Mutations in a nanobody designed against CitT

The nanobody covered a largely helical surface, edged by loops and a short stretch of strand, on the transcriptional regulatory protein CitT of Halalkalibacterium halodurans. All structures and binding outcomes described here were predictions, with no experimental measurements behind them.

Target sequence: MTKLYKVLIIEDDFRVAQIQEQMVNDHPYFHVISTCRTGGEALDYLSEKAAALDLILLDVYIPDVKGLELLWAIREKFRDVDIMMVTAAKEVDTVQEALRGGIIDYLLKPVQKEVLHQRLDAYVQKRELFGERRQVSQEELDQLRQVQVRVQVGETPLPKGIDRLTLEKVVNALEEAETQGLTAMEGARLIGASRSTVRRYFEYLIHTKKAKAEVNYGDVGRPERRYFLC

Starting nanobody sequence: EVQLVESGGGLVQPGGSLTLSCAASGFTFSRYALAWYRQAPGKKRELVAGITSGGTTFYMDSVKGRFTISRDNAKNSVYLQMNSLRAEDTAVYYCARFGKYSYSLDFDYWGQGTLVTVSS

Predicted structure:
């Protein structure tokens, strides 16, 4: 049912690329499949792999690229790949020109994980409104507008019972636990939520292949599941 | 506890080669970026090469084409292959882990360092 969206990052600073890779990969429906450091590298990658991509995270400031030339080159040759700008470039003329290029969003650095996830959720909702349909009705187009309004007022389209802020706390707790992992009770203490809430989030992460579980047969009592990030 | 242990440093003649290794423990290695920094006497510490958790590599201009960073997630190790060494490469080389949620772009753990001396 839920598609895993494939992401290309175009970013020349590996530290920034790592942050973006981590933020995207922490989203249950997205996965970074490559990162390119230059405009030339990006165009070479796209010439071979564009059909395998859904979304590009694109910085304006790339060493071998003048202004928005890379955006235009991608639009000319690879029209089926969606583009989200993630950049420090905030001049009005630059933003306006990028928007005319048919980008899906423009995010200013530094980007908070919560903000990026909200915009990725909106992307998923838009894609799911079309599904595998060949045609759309006016009602469906109007629903697309309604998705944009919800994003503008800060609502995020996560699965029922999953809250973004809590999901972020759960992922952070698992990350801090490293190789030891967490039980639902340990997670509940760390996050300040109920055991059943934390278990729901852990199981969601397993379902989306972002976490795994192991059963620990203790010396007494019930077996105990421990959860780990993948 | 997080540990990063460098090895492979030594004395080498100009034009020579060395391979530095950094063995990591105490964290889920495959999820972190790692880097090699170096510091020559009286100089600022500088980023030499980095590698993201996804395997994307970055190099400072002066080492590009001569140095290769790589990682082996099965061995929890990161490597720096240094070829065509020059006197200017003489420094203590440090392995570093990029911090979790490092919005300040900081590295949170460093090794002890390994000395590389390039001398006739």
């Amino acid at each position: 049912m839920t598609k895993l969206y494939k992401v290309l990052i175009i970013e020349d600073d590996f530290r920034v690329a790592q942050i973006q890779e981590q933020m995207v990969n922490d989203h249950p429906y997205f996965h970074v499949i490559s990162t390119c450091r230059t405009g030339g590298e990006a165009l070479d990658y796209l010439s071979e792999k564009a059909a395998a991509l859904d979304l590009i995270l694109l910085d304006v400031y790339i060493p071998d690229v003048k202004g928005l030339e890379l955006l235009w080159a991608i639009r000319e040759k690879f029209r089926d790949v969606d583009i989200m700008m993630v950049t420090a470039a905030k001049e009005v003329d630059t933003v306006q020109e990028a928007l005319r290029g048919g980008i899906i969003d423009y995010l200013l650095k530094p980007v908070q994980k919560e903000v990026l996830h909200q915009r990725l959720d909106a992307y998923v909702q838009k894609r799911e409104l079309f599904g595998e349909r060949r045609q759309v009705s006016q009602e469906e187009l109007d629903q697309l507008r309604q998705v944009q309004v919800r994003v503008q007022v800060g609502e995020t389209p996560l699965p029922k019972g999953i809250d973004r802020l809590t999901l972020e706390k759960v992922v952070n707790a698992l990350e801090e636990a490293e190789t030891q992992g967490l039980t639902a009770m340990e997670g509940a203490r760390l996050i300040g939520a109920s055991r059943s809430t934390v278990r729901r989030y852990f199981e969601y992460l397993i379902h989306t292949k972002k976490a795994k579980a192991e059963v620990n047969y203790g010396d007494v009592g019930r077996p105990e599941r421990r959860y780990f990030l993948c | 506890e997080v540990q990063l242990v460098e090895s492979g440093g030594g004395l080498v003649q100009p034009g020579g080669s060395l391979t530095l290794s950094c063995a990591a423990s105490g964290f889920t290695f495959s999820r972190y970026a790692l880097a090699w920094y170096r510091q020559a006497p009286g100089k600022k510490r500088e980023l030499v090469a980095g590698i993201t958790s996804g395997g994307t590599t970055f190099y400072m201009d002066s080492v590009k084409g001569r140095f290769t960073i790589s990682r082996d997630n099965a061995k929890n190790s990161v490597y720096l292959q240094m070829n065509s060494l020059r006197a200017e490469d003489t420094a203590v080389y440090y392995c570093a882990r990029f911090g979790k949620y490092s919005y300040s772009l900081d590295f949170d753990y460093w090794g002890q360092g390994t000395l590389v001396t390039v001398s006739s």

Residues were numbered sequentially along each chain, not by an antibody scheme. In the starting model, binder Leu47, Phe58 and Phe107 gathered around target Phe14, while binder Phe98 lay against target Arg15, Gln18 and Ile19. Each variant was compared with the parent sequence, the best design at that point.

(1) M60A/K100P/S104T was likely a slight improvement in predicted binding. In CDR3, Lys100 had rested against target Glu175, whereas Pro100 met target Gln22. Binder Tyr103 lost contact with target Met23. Framework position 60 and CDR3 position 104 made no lasting target contact before or after. The gain could not be assigned to any one mutation, and all three entered the parent sequence.

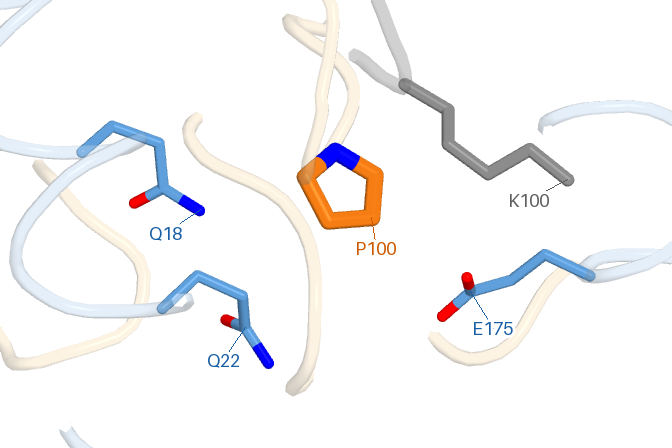
K100P near target Gln18, Gln22 and Glu175, with the old binder laid onto the new pose, the old side chain gray, the new one orange and target residues blue. These views use one predicted model apiece and draw its polar contacts as dashes; a bond that most other predictions lack is treated as absent in the text.

(2) For T56I/Y103W/T104S, predicted binding held about steady. In CDR2, Ile56 still touched target Thr35 but lacked the hydroxyl through which Thr56 had hydrogen-bonded to target Glu21. Binder Tyr103 had contacted target Gln112 and the Lys113 backbone; Trp103 instead lay among target Val16, Ile19, Lys109, Pro110 and Val111. Binder position 104 stayed uninvolved. Opposing effects may have cancelled, and the parent sequence was retained.

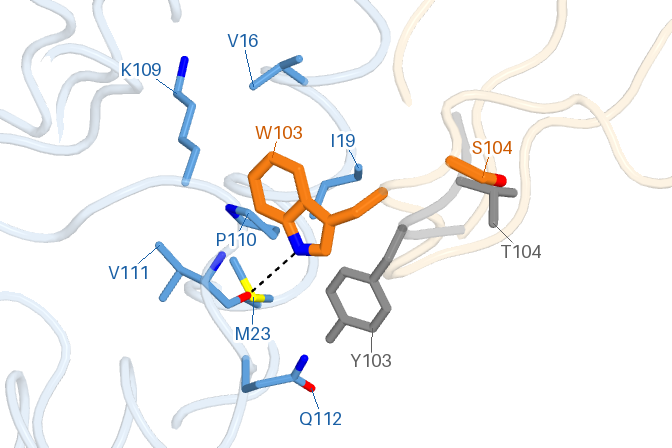
Y103W/T104S with target Val16, Ile19, Met23 and Lys109 through Gln112.

(3) Introducing Y101M gave no appreciable shift in computed binding. Binder Tyr101 had hydrogen-bonded to target Asp26 and Lys113 and touched Glu175. Methionine gave up those bonds and settled against target Ile19, Gln22, Met23 and Lys113, so nonpolar contact plausibly compensated for polar contact. The mutation was not kept.

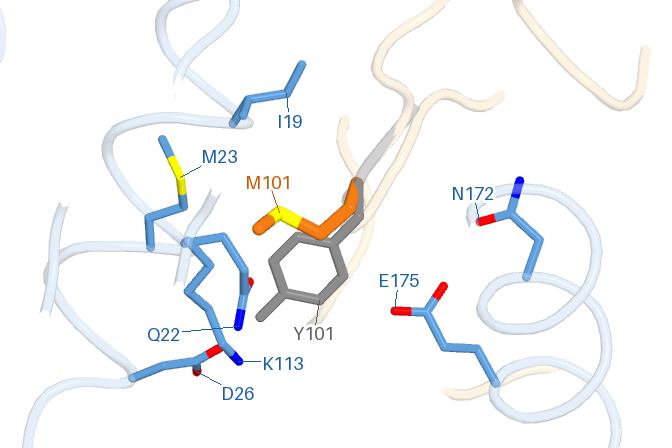
Y101M with target Ile19, Gln22, Met23, Asp26, Lys113 and Glu175.

(4) Carrying A60M/S102K/T104K, the modelled binder probably bound the target less readily. Binder position 102 only grazed target Ile19 as either serine or lysine, and positions 60 and 104 formed no persistent contacts. Binder Tyr101 lost its hydrogen bond to target Lys113, but the contacts did not single out a responsible mutation. The parent sequence stood.

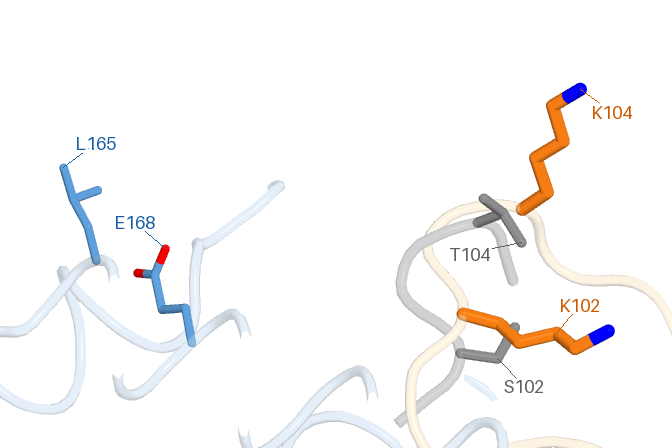
S102K/T104K with target Leu165 and Glu168.

(5) Y103W was likely an improvement in predicted binding. The indole again reached target Val16, Ile19, Lys109, Pro110 and Val111, and a hydrogen bond to the Val111 backbone replaced the tyrosine's bond to the Lys113 backbone. The larger ring appeared to suit this mostly nonpolar patch, even though binder Tyr101 lost its own bond to target Lys113. By inference, T56I, T104S or both had masked this benefit in variant 2. Y103W joined the parent sequence.

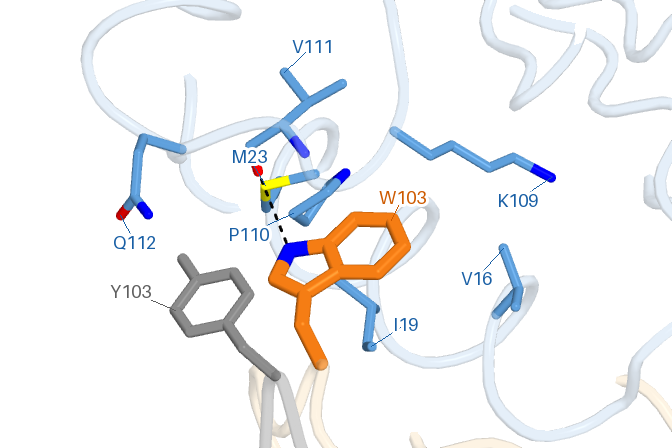
Y103W with target Val16, Ile19, Met23 and Lys109 through Gln112.

(6) For F58Y/S102E/T104Q, computed binding was far lower. In CDR2, Phe58 had contacted target Asp13, Phe14, Ala17 and Arg37; tyrosine exchanged Ala17 for Asp12 and hydrogen-bonded to the target Glu11 backbone. Binder Glu102 brushed target Ile19, and binder Gln104 made no stable contact. Binder Thr52 and Thr56 lost contacts with target Glu21, and binder Tyr101 left target Met23. This variant alone could not separate the causes, and it was discarded.

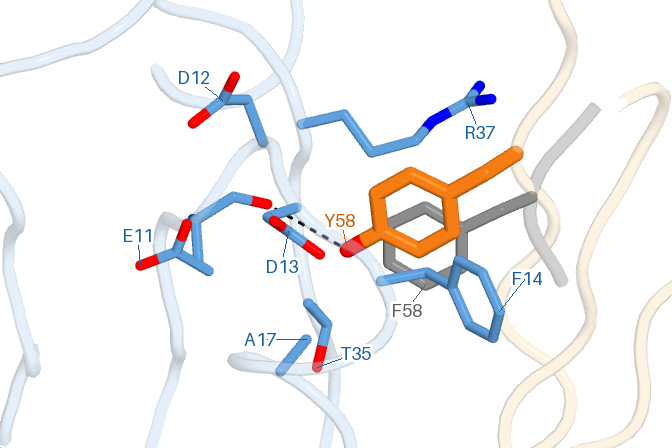
F58Y with target Glu11 through Phe14, Ala17 and Arg37.

(7) Introducing F58Y/S102T/T104Q left predicted binding essentially unshifted. Binder Tyr58 made the same contacts as in variant 6, and Thr102, like serine, scarcely reached target Ile19. The two variants differed only at binder position 102, which implicated glutamate in the earlier drop. The parent sequence was unchanged.

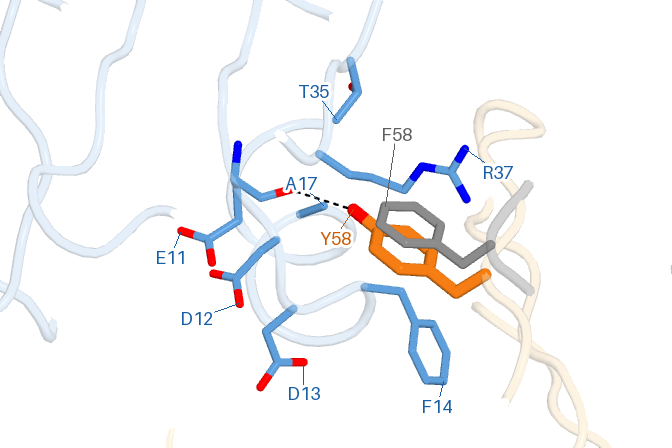
F58Y beside target Glu11, Asp12, Asp13, Phe14 and Arg37.

(8) With F58Y/S102T, the binder was expected to bind the target much as before. Here binder Tyr58 contacted only target Phe14, and binder Thr102 remained at the fringe of target Ile19. Since the outcome resembled that of variant 7, the tyrosine's wider contacts there had apparently added little. Neither mutation was carried forward.

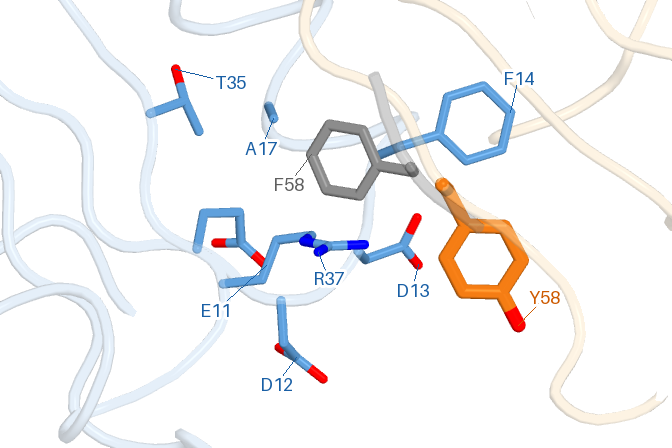
F58Y with target Asp13, Phe14, Ala17, Thr35 and Arg37.

(9) F58Y/S102E was likely a large setback for predicted binding. Binder Tyr58 bonded to the target Glu11 backbone, while binder Glu102 pressed against target Ile19 and neighbouring Tyr101 lost contact with target Gln22 and Met23. Comparison with variant 8 again isolated glutamate. A carboxylate beside nonpolar Ile19 may have been costly to strip of water, or may have displaced the loop. The variant was dropped.

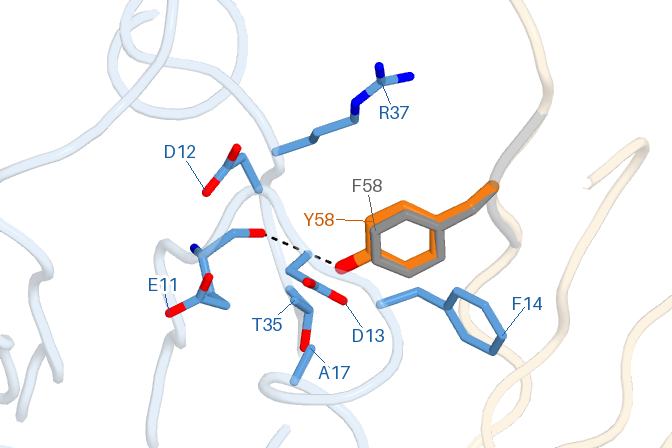
F58Y near target Glu11 through Phe14 and Arg37, with the old binder laid onto the new pose.

(10) For S53H/P100E, modelled binding was slightly higher. In CDR2, Ser53 had hydrogen-bonded to target Gln18 and Gln22. Histidine kept the Gln18 bonds, added one to target Asn25 and lay along Gln18, Glu21 and Gln22. Binder Glu100 hydrogen-bonded to target Gln22, which proline had simply touched. Fuller pairing with this polar helix face seemingly outweighed the loss of contacts from binder Ala33 and Ala35 to target Phe14, and from binder Leu105 to target Arg15. Both mutations entered the parent sequence, their separate shares unresolved.

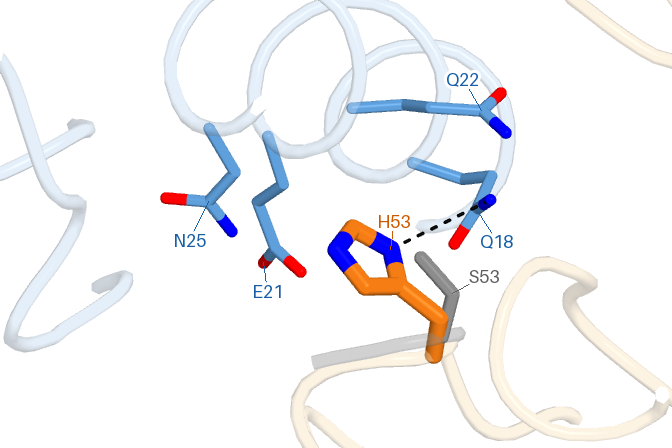
S53H with target Gln18, Glu21, Gln22 and Asn25.

(11) Introducing T56L brought a decline in predicted binding. Leucine touched target Thr35 and Arg37 but could not replace the threonine's hydrogen bond to target Glu21, and binder Thr52 also stopped resting against Glu21. Isoleucine had forfeited the same bond in variant 2, suggesting that a small hydroxyl side chain served better here than hydrophobic bulk. Thr56 was retained.

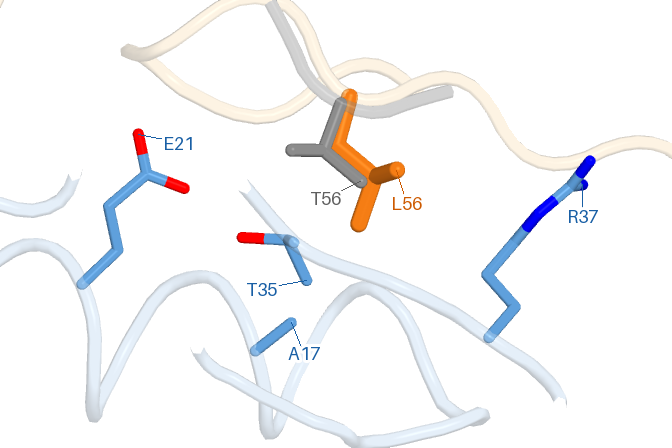
T56L with target Ala17, Glu21, Thr35 and Arg37.

(12) Bearing H53S/E100P/S102K, the binder was predicted to bind about as readily as before. The reversions removed the histidine's bond to target Asn25 and the glutamate's bond to target Gln22, while restoring the earlier contacts with target Phe14 and Arg15. Binder Lys102 only skimmed target Ileu19's side of the interface and appeared tolerated, so the glutamate penalty at that position probably reflected negative charge more than length. The parent sequence was kept.

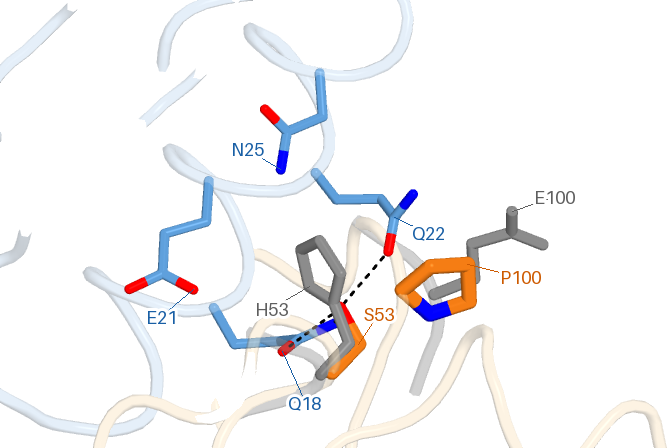
H53S/E100P with target Gln18, Glu21, Gln22 and Asn25.

(13) T57Q likely made no difference to computed binding. Binder position 57 hydrogen-bonded to target Arg37 through its backbone in both models, which plausibly explained why the side chain mattered little. The mutation was not adopted.

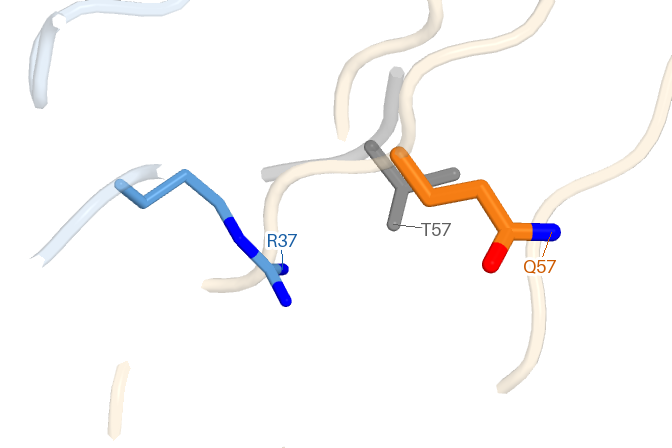
T57Q with target Arg37.

(14) For S30D/H53S/E100P, predicted binding was slightly lower. CDR1 position 30 had no sustained target contact as serine or aspartate, and the reversions changed contacts as in variant 12. The decline was consistent with undoing the small gain of variant 10, although an effect of Asp30 could not be excluded. The parent sequence remained in place.

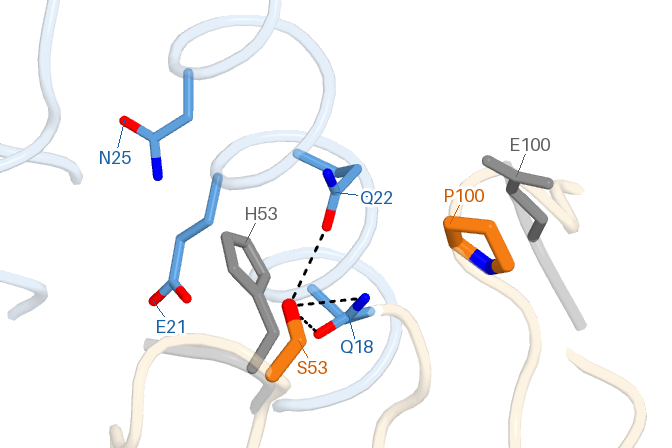
H53S/E100P beside target Gln18, Glu21, Gln22 and Asn25.

The best design overall was variant 10, which carried S53H/M60A/K100E/Y103W/S104T relative to the start. Its predicted binding was far better than that of the starting nanobody, and its interface was modelled with confidence.

Final nanobody sequence: EVQLVESGGGLVQPGGSLTLSCAASGFTFSRYALAWYRQAPGKKRELVAGITHGGTTFYADSVKGRFTISRDNAKNSVYLQMNSLRAEDTAVYYCARFGEYSWTLDFDYWGQGTLVTVSS

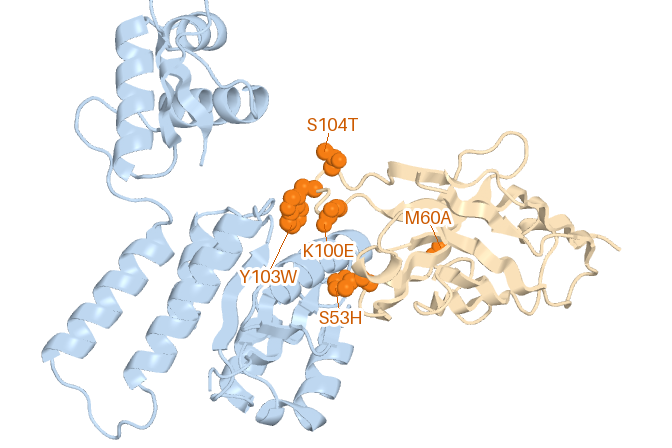
The whole final complex, with the target pale blue, the binder pale orange and side chains that differ from the start as orange spheres.

Taken together, the predictions favored large hydrophobic side chains on the target's nonpolar patches and hydrogen-bonding ones along its polar helix face. The clearest single gain came from binder Trp103, bridging target Val16 and Ile19 to the loop at Lys109 through Val111. Binder Leu47, Phe58, Phe98, Leu105 and Phe107 covered the region around target Phe14 and Arg15, although only position 58 was varied, and tyrosine offered no advantage there. Along the helix, the models favored binder Thr56 for target Glu21 and, more modestly, the binder pair His53 and Glu100 for target Gln18, Gln22 and Asn25. Binder position 101 accepted tyrosine or methionine, and position 57 threonine or glutamine. The predictions argued against a hydrophobic replacement for binder Thr56 and, most strongly, against glutamate at binder position 102, beside target Ile19.